Crossover junction endodeoxyribonuclease RuvC and a 66-residue minibinder: questions on side chains at an interface

The target is crossover junction endodeoxyribonuclease RuvC.

Target sequence: MRILGIDPGLRVTGFGVIDQSGHTLSYVASGVIKTADADLPSRLGTIFEGISTLIRQHSPDQSAIEKVFVNVNPQSTLLLGQARGAAICGLVAGGVPVAEYTALQLKQAVVGYGRATKEQMQQMVVRLLNLSGVPGTDAADALGMAICHAHGGTTLSTLGGIAPSLAKKGLRVRRGRLVG

Starting binder sequence: RRRRRRVKRMFKVKVKTYSGVEIEILVPLEIEEDPENEEEIVEELRKKLQPNAESDFSSIRYVSSQ

Every structure and every verdict below comes out of a computer model; nothing here has been tested at the bench.

Trial 1. The template, meaning the best design so far, is at this point the starting binder. The change is E24D, on the binder's second strand, which shortens an acidic side chain by one carbon. What becomes of the interface?

Prediction: the modelled interface improves, and E24D joins the template. Glu24 pairs backbone to backbone with the target's Val32, rests against Val32 and forms a salt bridge with the target's Lys34. Asp24 keeps all of this and also lies against Lys34. Both residues carry the negative charge that suits a lysine, so charge alone cannot separate them; the closer contact with Lys34 is the likelier reason, though that is an inference.

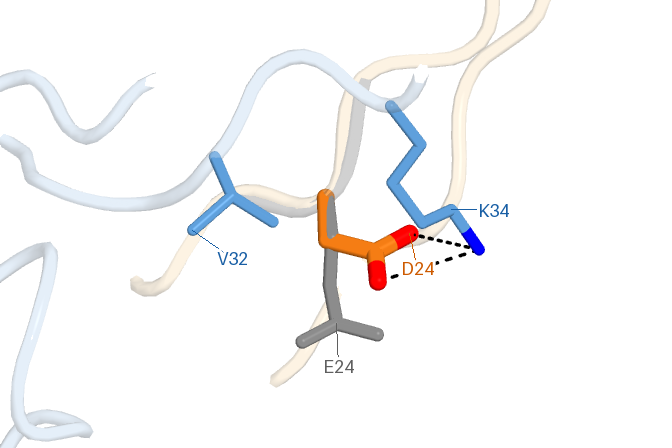
Close-up of E24D with the target's Val32 and Lys34; the old side chain is gray, the new one orange and the target's residues blue. Here and below, any dashes link polar atoms that lie close in one sampled model; only those that persist from model to model count as bonds in the text.

Trial 2. Three changes are made together: E22D and D24K on the second strand, and F57N in a loop. Does the template gain or lose by them?

Prediction: the modelled interface deteriorates, so the template stays as it is. Glu22 and Asp24 each have a salt bridge with the target's Lys34, and both bridges go, although the backbone pairing at the two positions remains. Phe57 gives up its packing against the target's Thr53 and Gln57, and Asn57 hydrogen-bonds to Arg56 instead. Elsewhere, the binder's Thr17 gains a hydrogen bond to Glu49, and Lys14 no longer sits near Lys34. A plausible reason is that Lys24 sets positive charge beside positive charge, but the trial does not isolate it.

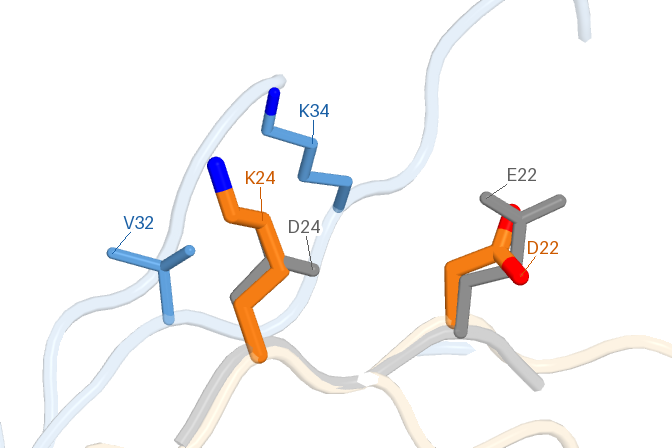
Close-up of D24K and E22D with the target's Val32 and Lys34.

Trial 3. The changes are E22I on the second strand, with P51Y and D56W in the loop region that faces the target's helix. How does this trio compare with the template?

Prediction: by a wide margin, the modelled interface deteriorates, and none of the three is kept. Ile22 holds the backbone pairing with Lys34 but not the salt bridge. Tyr51 touches the target's Gln57, just as Pro51 does. Asp56 has a salt bridge with the target's Arg56; Trp56 trades it for packing against Thr53 and Gln57 and a hydrogen bond to Gln57. The binder's Phe57 loses its own contacts with those same two residues, while the backbone of Leu49 gains a hydrogen bond to Gln57. Perhaps the bulky Trp56 displaces Phe57, though the three changes cannot be told apart.

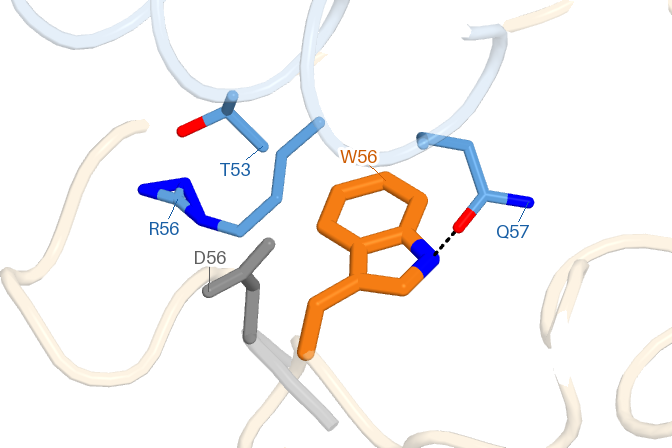
Close-up of D56W with the target's Thr53, Arg56 and Gln57.

Trial 4. The changes are F11V on the first strand, with V21I and E32P on the second. Where does the template stand after them?

Prediction: the modelled interface improves, and all three changes are carried forward. Positions 11 and 32 have no steady contact with the target before or after. Ile21 packs against the target's Thr46 and Glu49, as Val21 does. The new contacts appear elsewhere: the backbone of Leu49 hydrogen-bonds to Gln57, while Gln66 rests on Gly133 and its side chain hydrogen-bonds to the backbone of Val134. These gains fit the better result, but the contacts do not show which change brings them about.

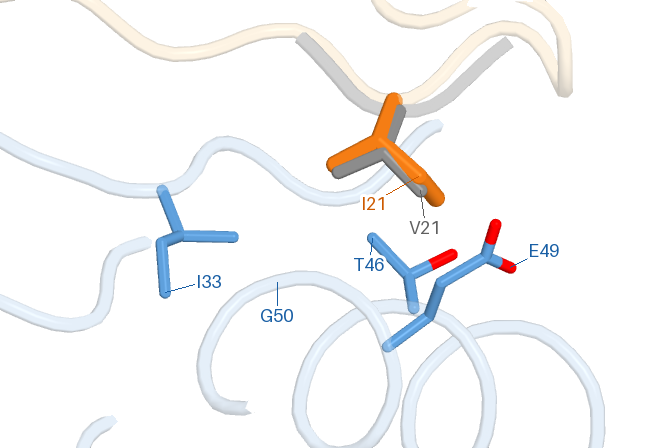
Close-up of V21I with the target's Ile33, Thr46, Glu49 and Gly50.

Trial 5. V27L, on the second strand, is the only change. Does a slightly larger nonpolar side chain matter here?

Prediction: the modelled interface holds about level, and the template keeps Val27. The valine only grazes the target's Tyr27, Val28 and Ala29, and the leucine does the same. Since both side chains are nonpolar and their contacts are equally light, a small difference in size probably counts for little.

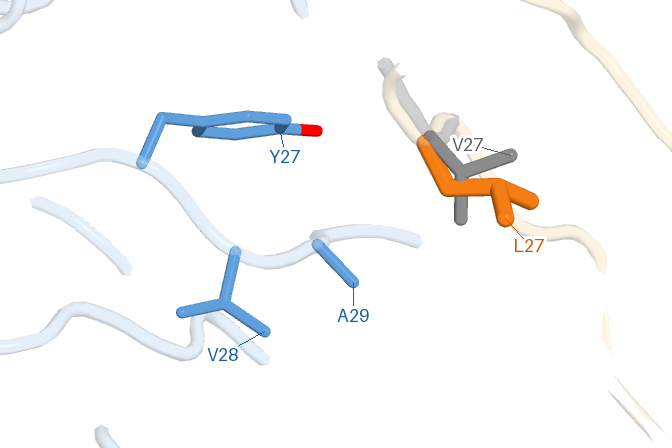
Close-up of V27L with the target's Tyr27, Val28 and Ala29.

Trial 6. The changes are Y18F and D56N, both in loops, and Y62V on the third strand. What do they do as a set?

Prediction: relative to the template, the modelled interface deteriorates, and the set is dropped. Neither position 18 nor position 62 has a steady target contact in either version. Asp56 packs against the target's Thr53, has a salt bridge with Arg56 and hydrogen-bonds to Gln57. Asn56 is neutral, so the salt bridge goes, but it hydrogen-bonds to both Arg56 and Gln57. The binder's Thr17 picks up packing on Thr53, while Gln66 loses its contacts with Gly133 and Val134. The loss at Gln66 may contribute to the decline, though the contacts do not say which change causes it.

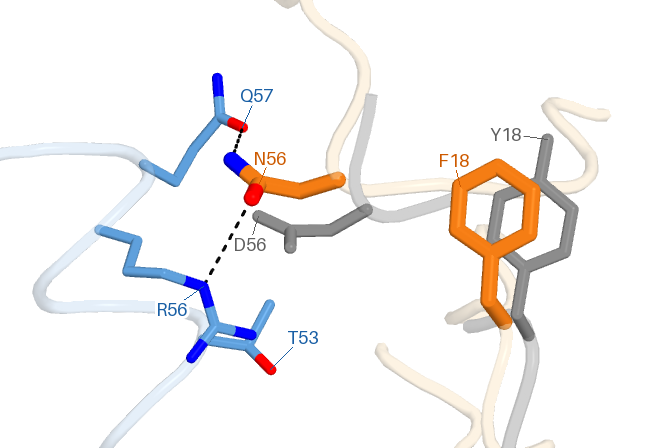
Close-up of D56N and Y18F with the target's Thr53, Arg56 and Gln57.

Trial 7. I23H, in the middle of the second strand, is tested by itself. Can histidine stand in for isoleucine?

Prediction: the modelled interface deteriorates greatly, and Ile23 stays in the template. Ile23 packs against the target's Phe15 and Thr53. With His23 the binder is placed differently on the target, and the histidine lies against Gly31 instead. Histidine is more polar than isoleucine and so probably a poorer partner for the nonpolar ring of Phe15. Because the whole placement shifts, the new contact is not a simple local exchange.

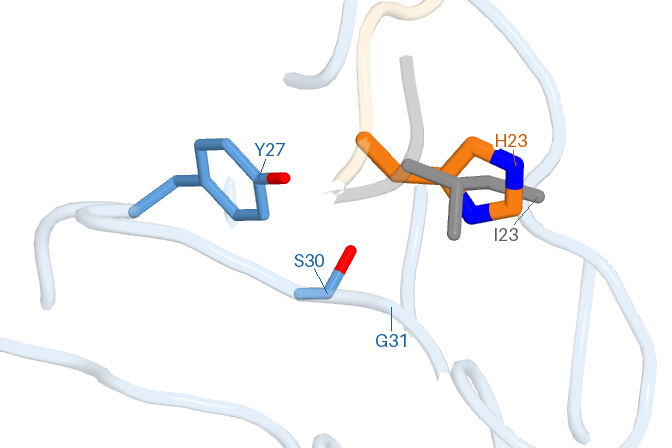
Close-up of I23H, with the old binder laid onto the new pose, and the target's Tyr27, Ser30 and Gly31.

Trial 8. E22K reverses a charge on the second strand, with nothing else altered. What does the interface make of it?

Prediction: there is little to choose between the two, as the modelled interface neither clearly improves nor deteriorates. The template keeps Glu22. In this template, Glu22 meets the target through backbone pairing with Lys34, and its earlier salt bridge is no longer present. Lys22 keeps the same pairing. A contact made by the backbone can survive a change of side chain, which probably explains the tolerance.

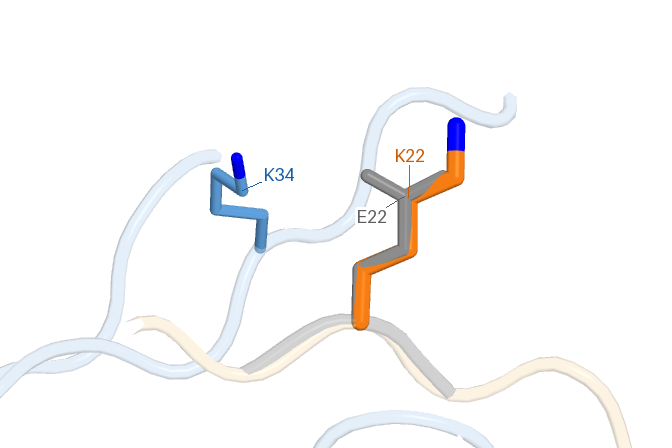
Close-up of E22K with the target's Lys34.

Trial 9. D56N is now made alone, in the loop facing the target's helix. Is the negative charge at this position essential?

Prediction: the modelled interface stays about the same, and Asp56 is retained. Asp56 packs on the target's Thr53, bridges to Arg56 and hydrogen-bonds to Gln57. Asn56 still packs on Thr53 and hydrogen-bonds to both Arg56 and Gln57, while the binder's Thr17 gains packing on Thr53. Asparagine is polar and close to aspartate in size, so its hydrogen bonds probably make up for the lost charge. The decline in trial 6 therefore seems to need more than D56N alone.

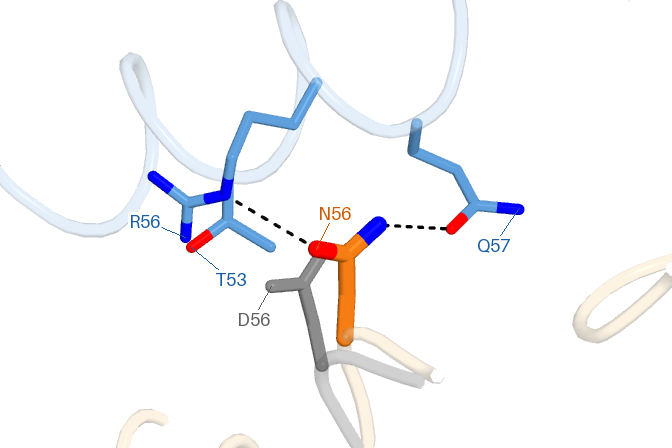
Close-up of D56N with the target's Thr53, Arg56 and Gln57.

Trial 10. The changes are L26K on the second strand, L49E on the first helix and Q66R on the third strand. Does the template accept all three?

Prediction: the modelled interface deteriorates severely, and the changes are discarded. In the template, the backbone of Leu26 bonds with the target's Tyr27 and Ser30 while its side chain packs on Pro135. The backbone of Leu49 bonds to Gln57, and Gln66 meets Gly133 and the backbone of Val134. The model cannot place the variant with confidence, so there are no new contacts to interpret. Three neutral side chains become charged, which may be a burden, but which of them matters stays open.

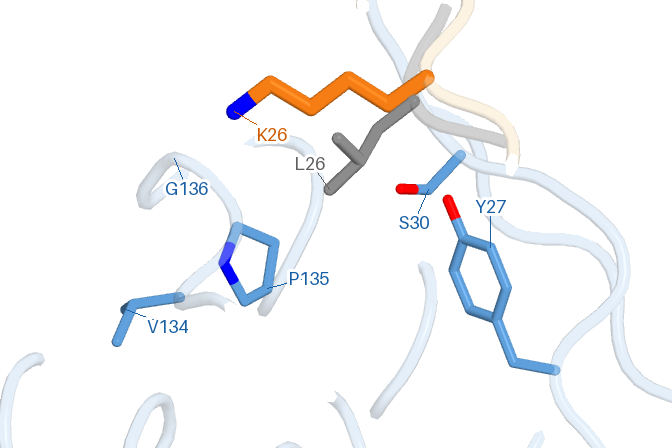
Close-up of L26K with the target's Tyr27, Ser30, Val134, Pro135 and Gly136.

Trial 11. The changes are K14Q and T17Y on the first strand, and F57H in a loop. How does the region around the target's Thr53 respond?

Prediction: the modelled interface deteriorates by a large step, and the template is unchanged. Lys14 sits near the target's Lys34, an unfavorable pairing of charges, and Gln14 touches it only lightly. Thr17 skims Thr53, whereas Tyr17 packs there and hydrogen-bonds to Gln57. Phe57 packs on those same two residues, but His57 has no steady contact. Ser19 loses its hydrogen bond to Glu49, and Asp56 loses its contacts with Thr53 and Gln57, while Ile23 gains packing on Ile33 and Leu54. The larger Tyr17 may crowd out its neighbors, although F57H could be equally to blame.

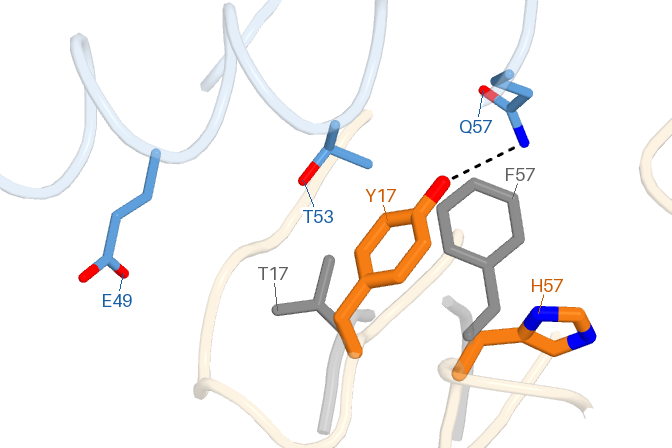
Close-up of T17Y and F57H with the target's Glu49, Thr53 and Gln57.

Trial 12. All three changes fall on the second strand: I21V and D24E, which restore the starting residues, and L26E. Do they shift the balance?

Prediction: no clear movement, as the modelled interface ends up about where it was. The template stays as it is. Val21 still packs on the target's Thr46 and Glu49. Glu24 keeps its backbone pairing, its packing on Val32 and its salt bridge with Lys34, but not the packing on Lys34. Glu26 keeps the backbone bonds to Tyr27 and Ser30 and loses Pro135. In return, the backbones of Met10 and Gln66 hydrogen-bond to Ser132, and Val27 packs on Ala29. These gains may offset the losses, so the level result does not show that each change is harmless alone.

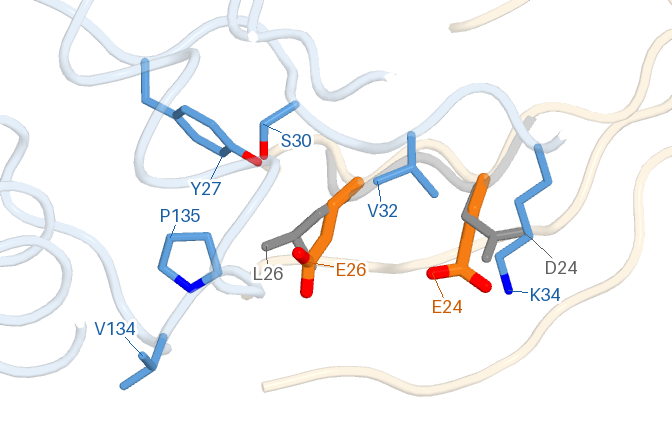
Close-up of D24E and L26E with the target's Tyr27, Ser30, Val32, Lys34, Val134 and Pro135.

Trial 13. I25F puts an aromatic ring on the second strand, as a single change. Does the extra size pay?

Prediction: the modelled interface is about as good as before, and Ile25 remains in the template. Ile25 packs on the target's Phe15. Phe25 keeps that contact and adds Leu54 and His58, while Asp56 loses its hydrogen bond to Gln57. The bigger ring reaches more of the target, but that lost bond may cancel the benefit.

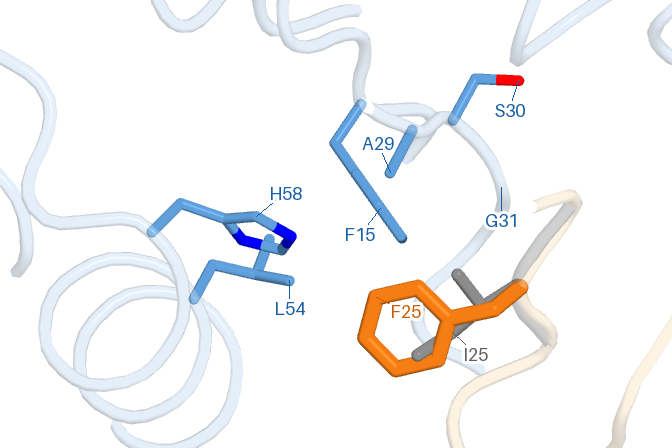
Close-up of I25F with the target's Phe15, Ala29, Ser30, Gly31, Leu54 and His58.

Trial 14. The second strand takes three changes at once: I21H, L26V and V27W. What is the combined effect?

Prediction: set against the template, the modelled interface deteriorates sharply, and nothing is carried forward. His21 still packs on the target's Thr46 and Glu49 and adds hydrogen bonds to both. Val26 keeps the backbone bonds to Tyr27 and Ser30 but loses Pro135. Trp27 packs on Ala29, where Val27 makes only light contact. Meanwhile Glu22 loses its backbone pairing with Lys34, Asp24 its packing on Lys34, and Leu49 its backbone bond to Gln57. The much larger Trp27 may disturb the strand, but the trial does not separate it from the other two changes.

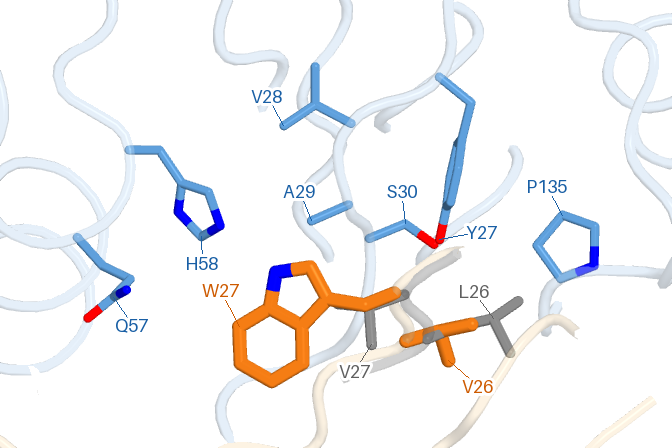
Close-up of L26V and V27W with the target's Tyr27, Val28, Ala29, Ser30, Gln57, His58 and Pro135.

Trial 15. The changes are R9G and T17D on the first strand, and E22Y on the second. Does the template tolerate them together?

Prediction: the modelled interface deteriorates heavily, and the template is left alone. Arg9 has no steady target contact, Thr17 only brushes the target's Thr53, and Glu22 pairs through its backbone with Lys34. The variant has no reliable placement, so its contacts cannot be read. The modest contacts in the template do not explain so large a fall.

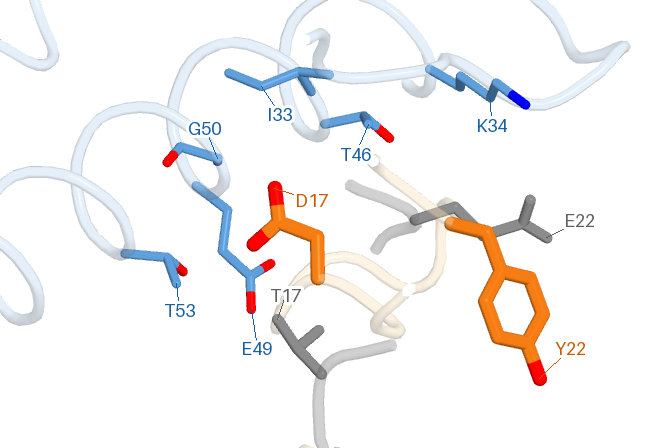
Close-up of T17D and E22Y, with the variant laid onto the earlier design's pose, and the target's Ile33, Lys34, Thr46, Glu49, Gly50 and Thr53.

Trial 16. The changes are P28H at the end of the second strand, D56S in a loop and Q66N on the third strand. What follows?

Prediction: a large loss, in which the modelled interface deteriorates and the template stands. His28 keeps Pro28's packing on the target's Tyr27 and adds Leu131. Ser56 has only a light touch on Gln57, in place of Asp56's packing on Thr53, salt bridge with Arg56 and hydrogen bond to Gln57. Asn66 gives up Gly133 and Val134 for a hydrogen bond to the backbone of Ser132, and Val27 gains packing on Ala29. Serine is small and uncharged, so the emptied contacts at position 56 are a likely factor, though not an isolated one.

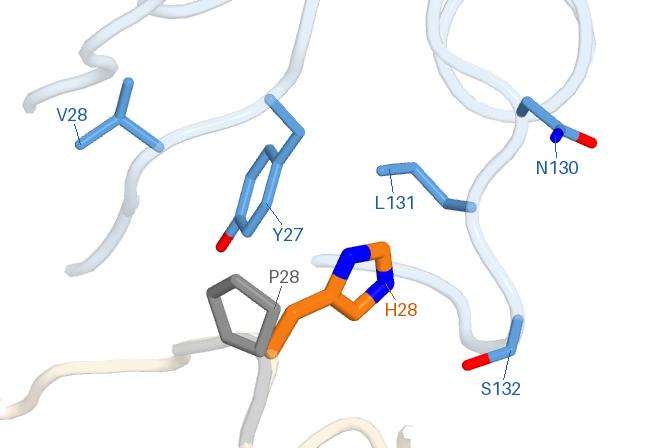
Close-up of P28H with the target's Tyr27, Val28, Asn130, Leu131 and Ser132.

Trial 17. The changes are R9N on the first strand, S19N in a loop and D24R on the second strand. Which way does the interface go?

Prediction: the modelled interface deteriorates, and the template keeps its residues. Position 9 has no steady target contact in either version. Ser19 hydrogen-bonds to the target's Glu49, while Asn19 scarcely meets it. Arg24 keeps the backbone pairing with Val32 and the packing on Val32 and Lys34, but its positive charge now faces Lys34 where Asp24 has a salt bridge. Lys14 no longer sits close to Lys34. Repulsion at position 24 is a reasonable inference, with S19N as a possible contributor.

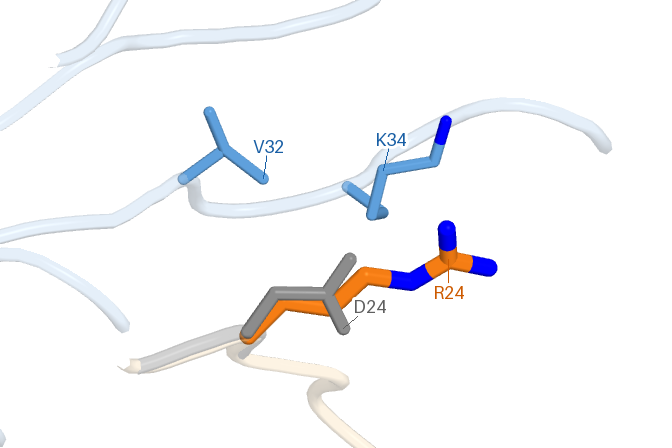
Close-up of D24R with the target's Val32 and Lys34.

The best design overall is the template set in trial 4, which carries F11V, V21I, E24D and E32P. Its modelled interface is far better than that of the starting binder.

Final binder sequence: RRRRRRVKRMVKVKVKTYSGIEIDILVPLEIPEDPENEEEIVEELRKKLQPNAESDFSSIRYVSSQ

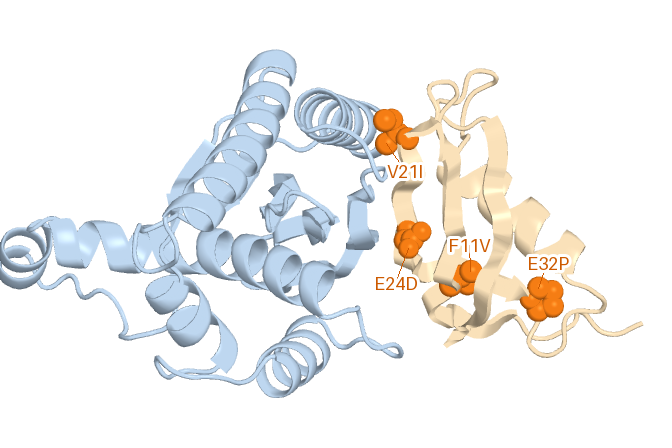
The whole final complex, with the target pale blue, the binder pale orange and the side chains that differ from the start shown as orange spheres.

What does this target want from a binder? The predictions favor a second strand that pairs through its backbone with the target's Ser30, Val32 and Lys34, with suitable side chains along it. Position 23 calls for a nonpolar residue such as isoleucine against Phe15 and Thr53; histidine alone is costly there. Position 25 accepts isoleucine or phenylalanine, and position 21 is served by valine or isoleucine. Position 24 favors an acid facing Lys34, with aspartate ahead of glutamate in the one direct comparison. Both trials that put a basic residue there do worse, though always alongside other changes. Position 22 looks permissive, since lysine alone changes little, and position 27 accepts valine or leucine.

Facing the target's helix, position 56 favors aspartate or asparagine, which can hydrogen-bond to Gln57. Phenylalanine at 57 looks worth keeping for its packing on Thr53 and Gln57, although its replacements are tested only in groups. The same doubt covers Ser19 near Glu49 and Gln66 near Gly133 and Val134. Leucine at 26 packs on Pro135, but glutamate appears in a group that holds level, so its importance is unsettled. The predictions advise against positive charge facing Lys34 from position 24 and a polar residue at 23. With less certainty, they also caution against bulky aromatic residues at 17, 27 and 56.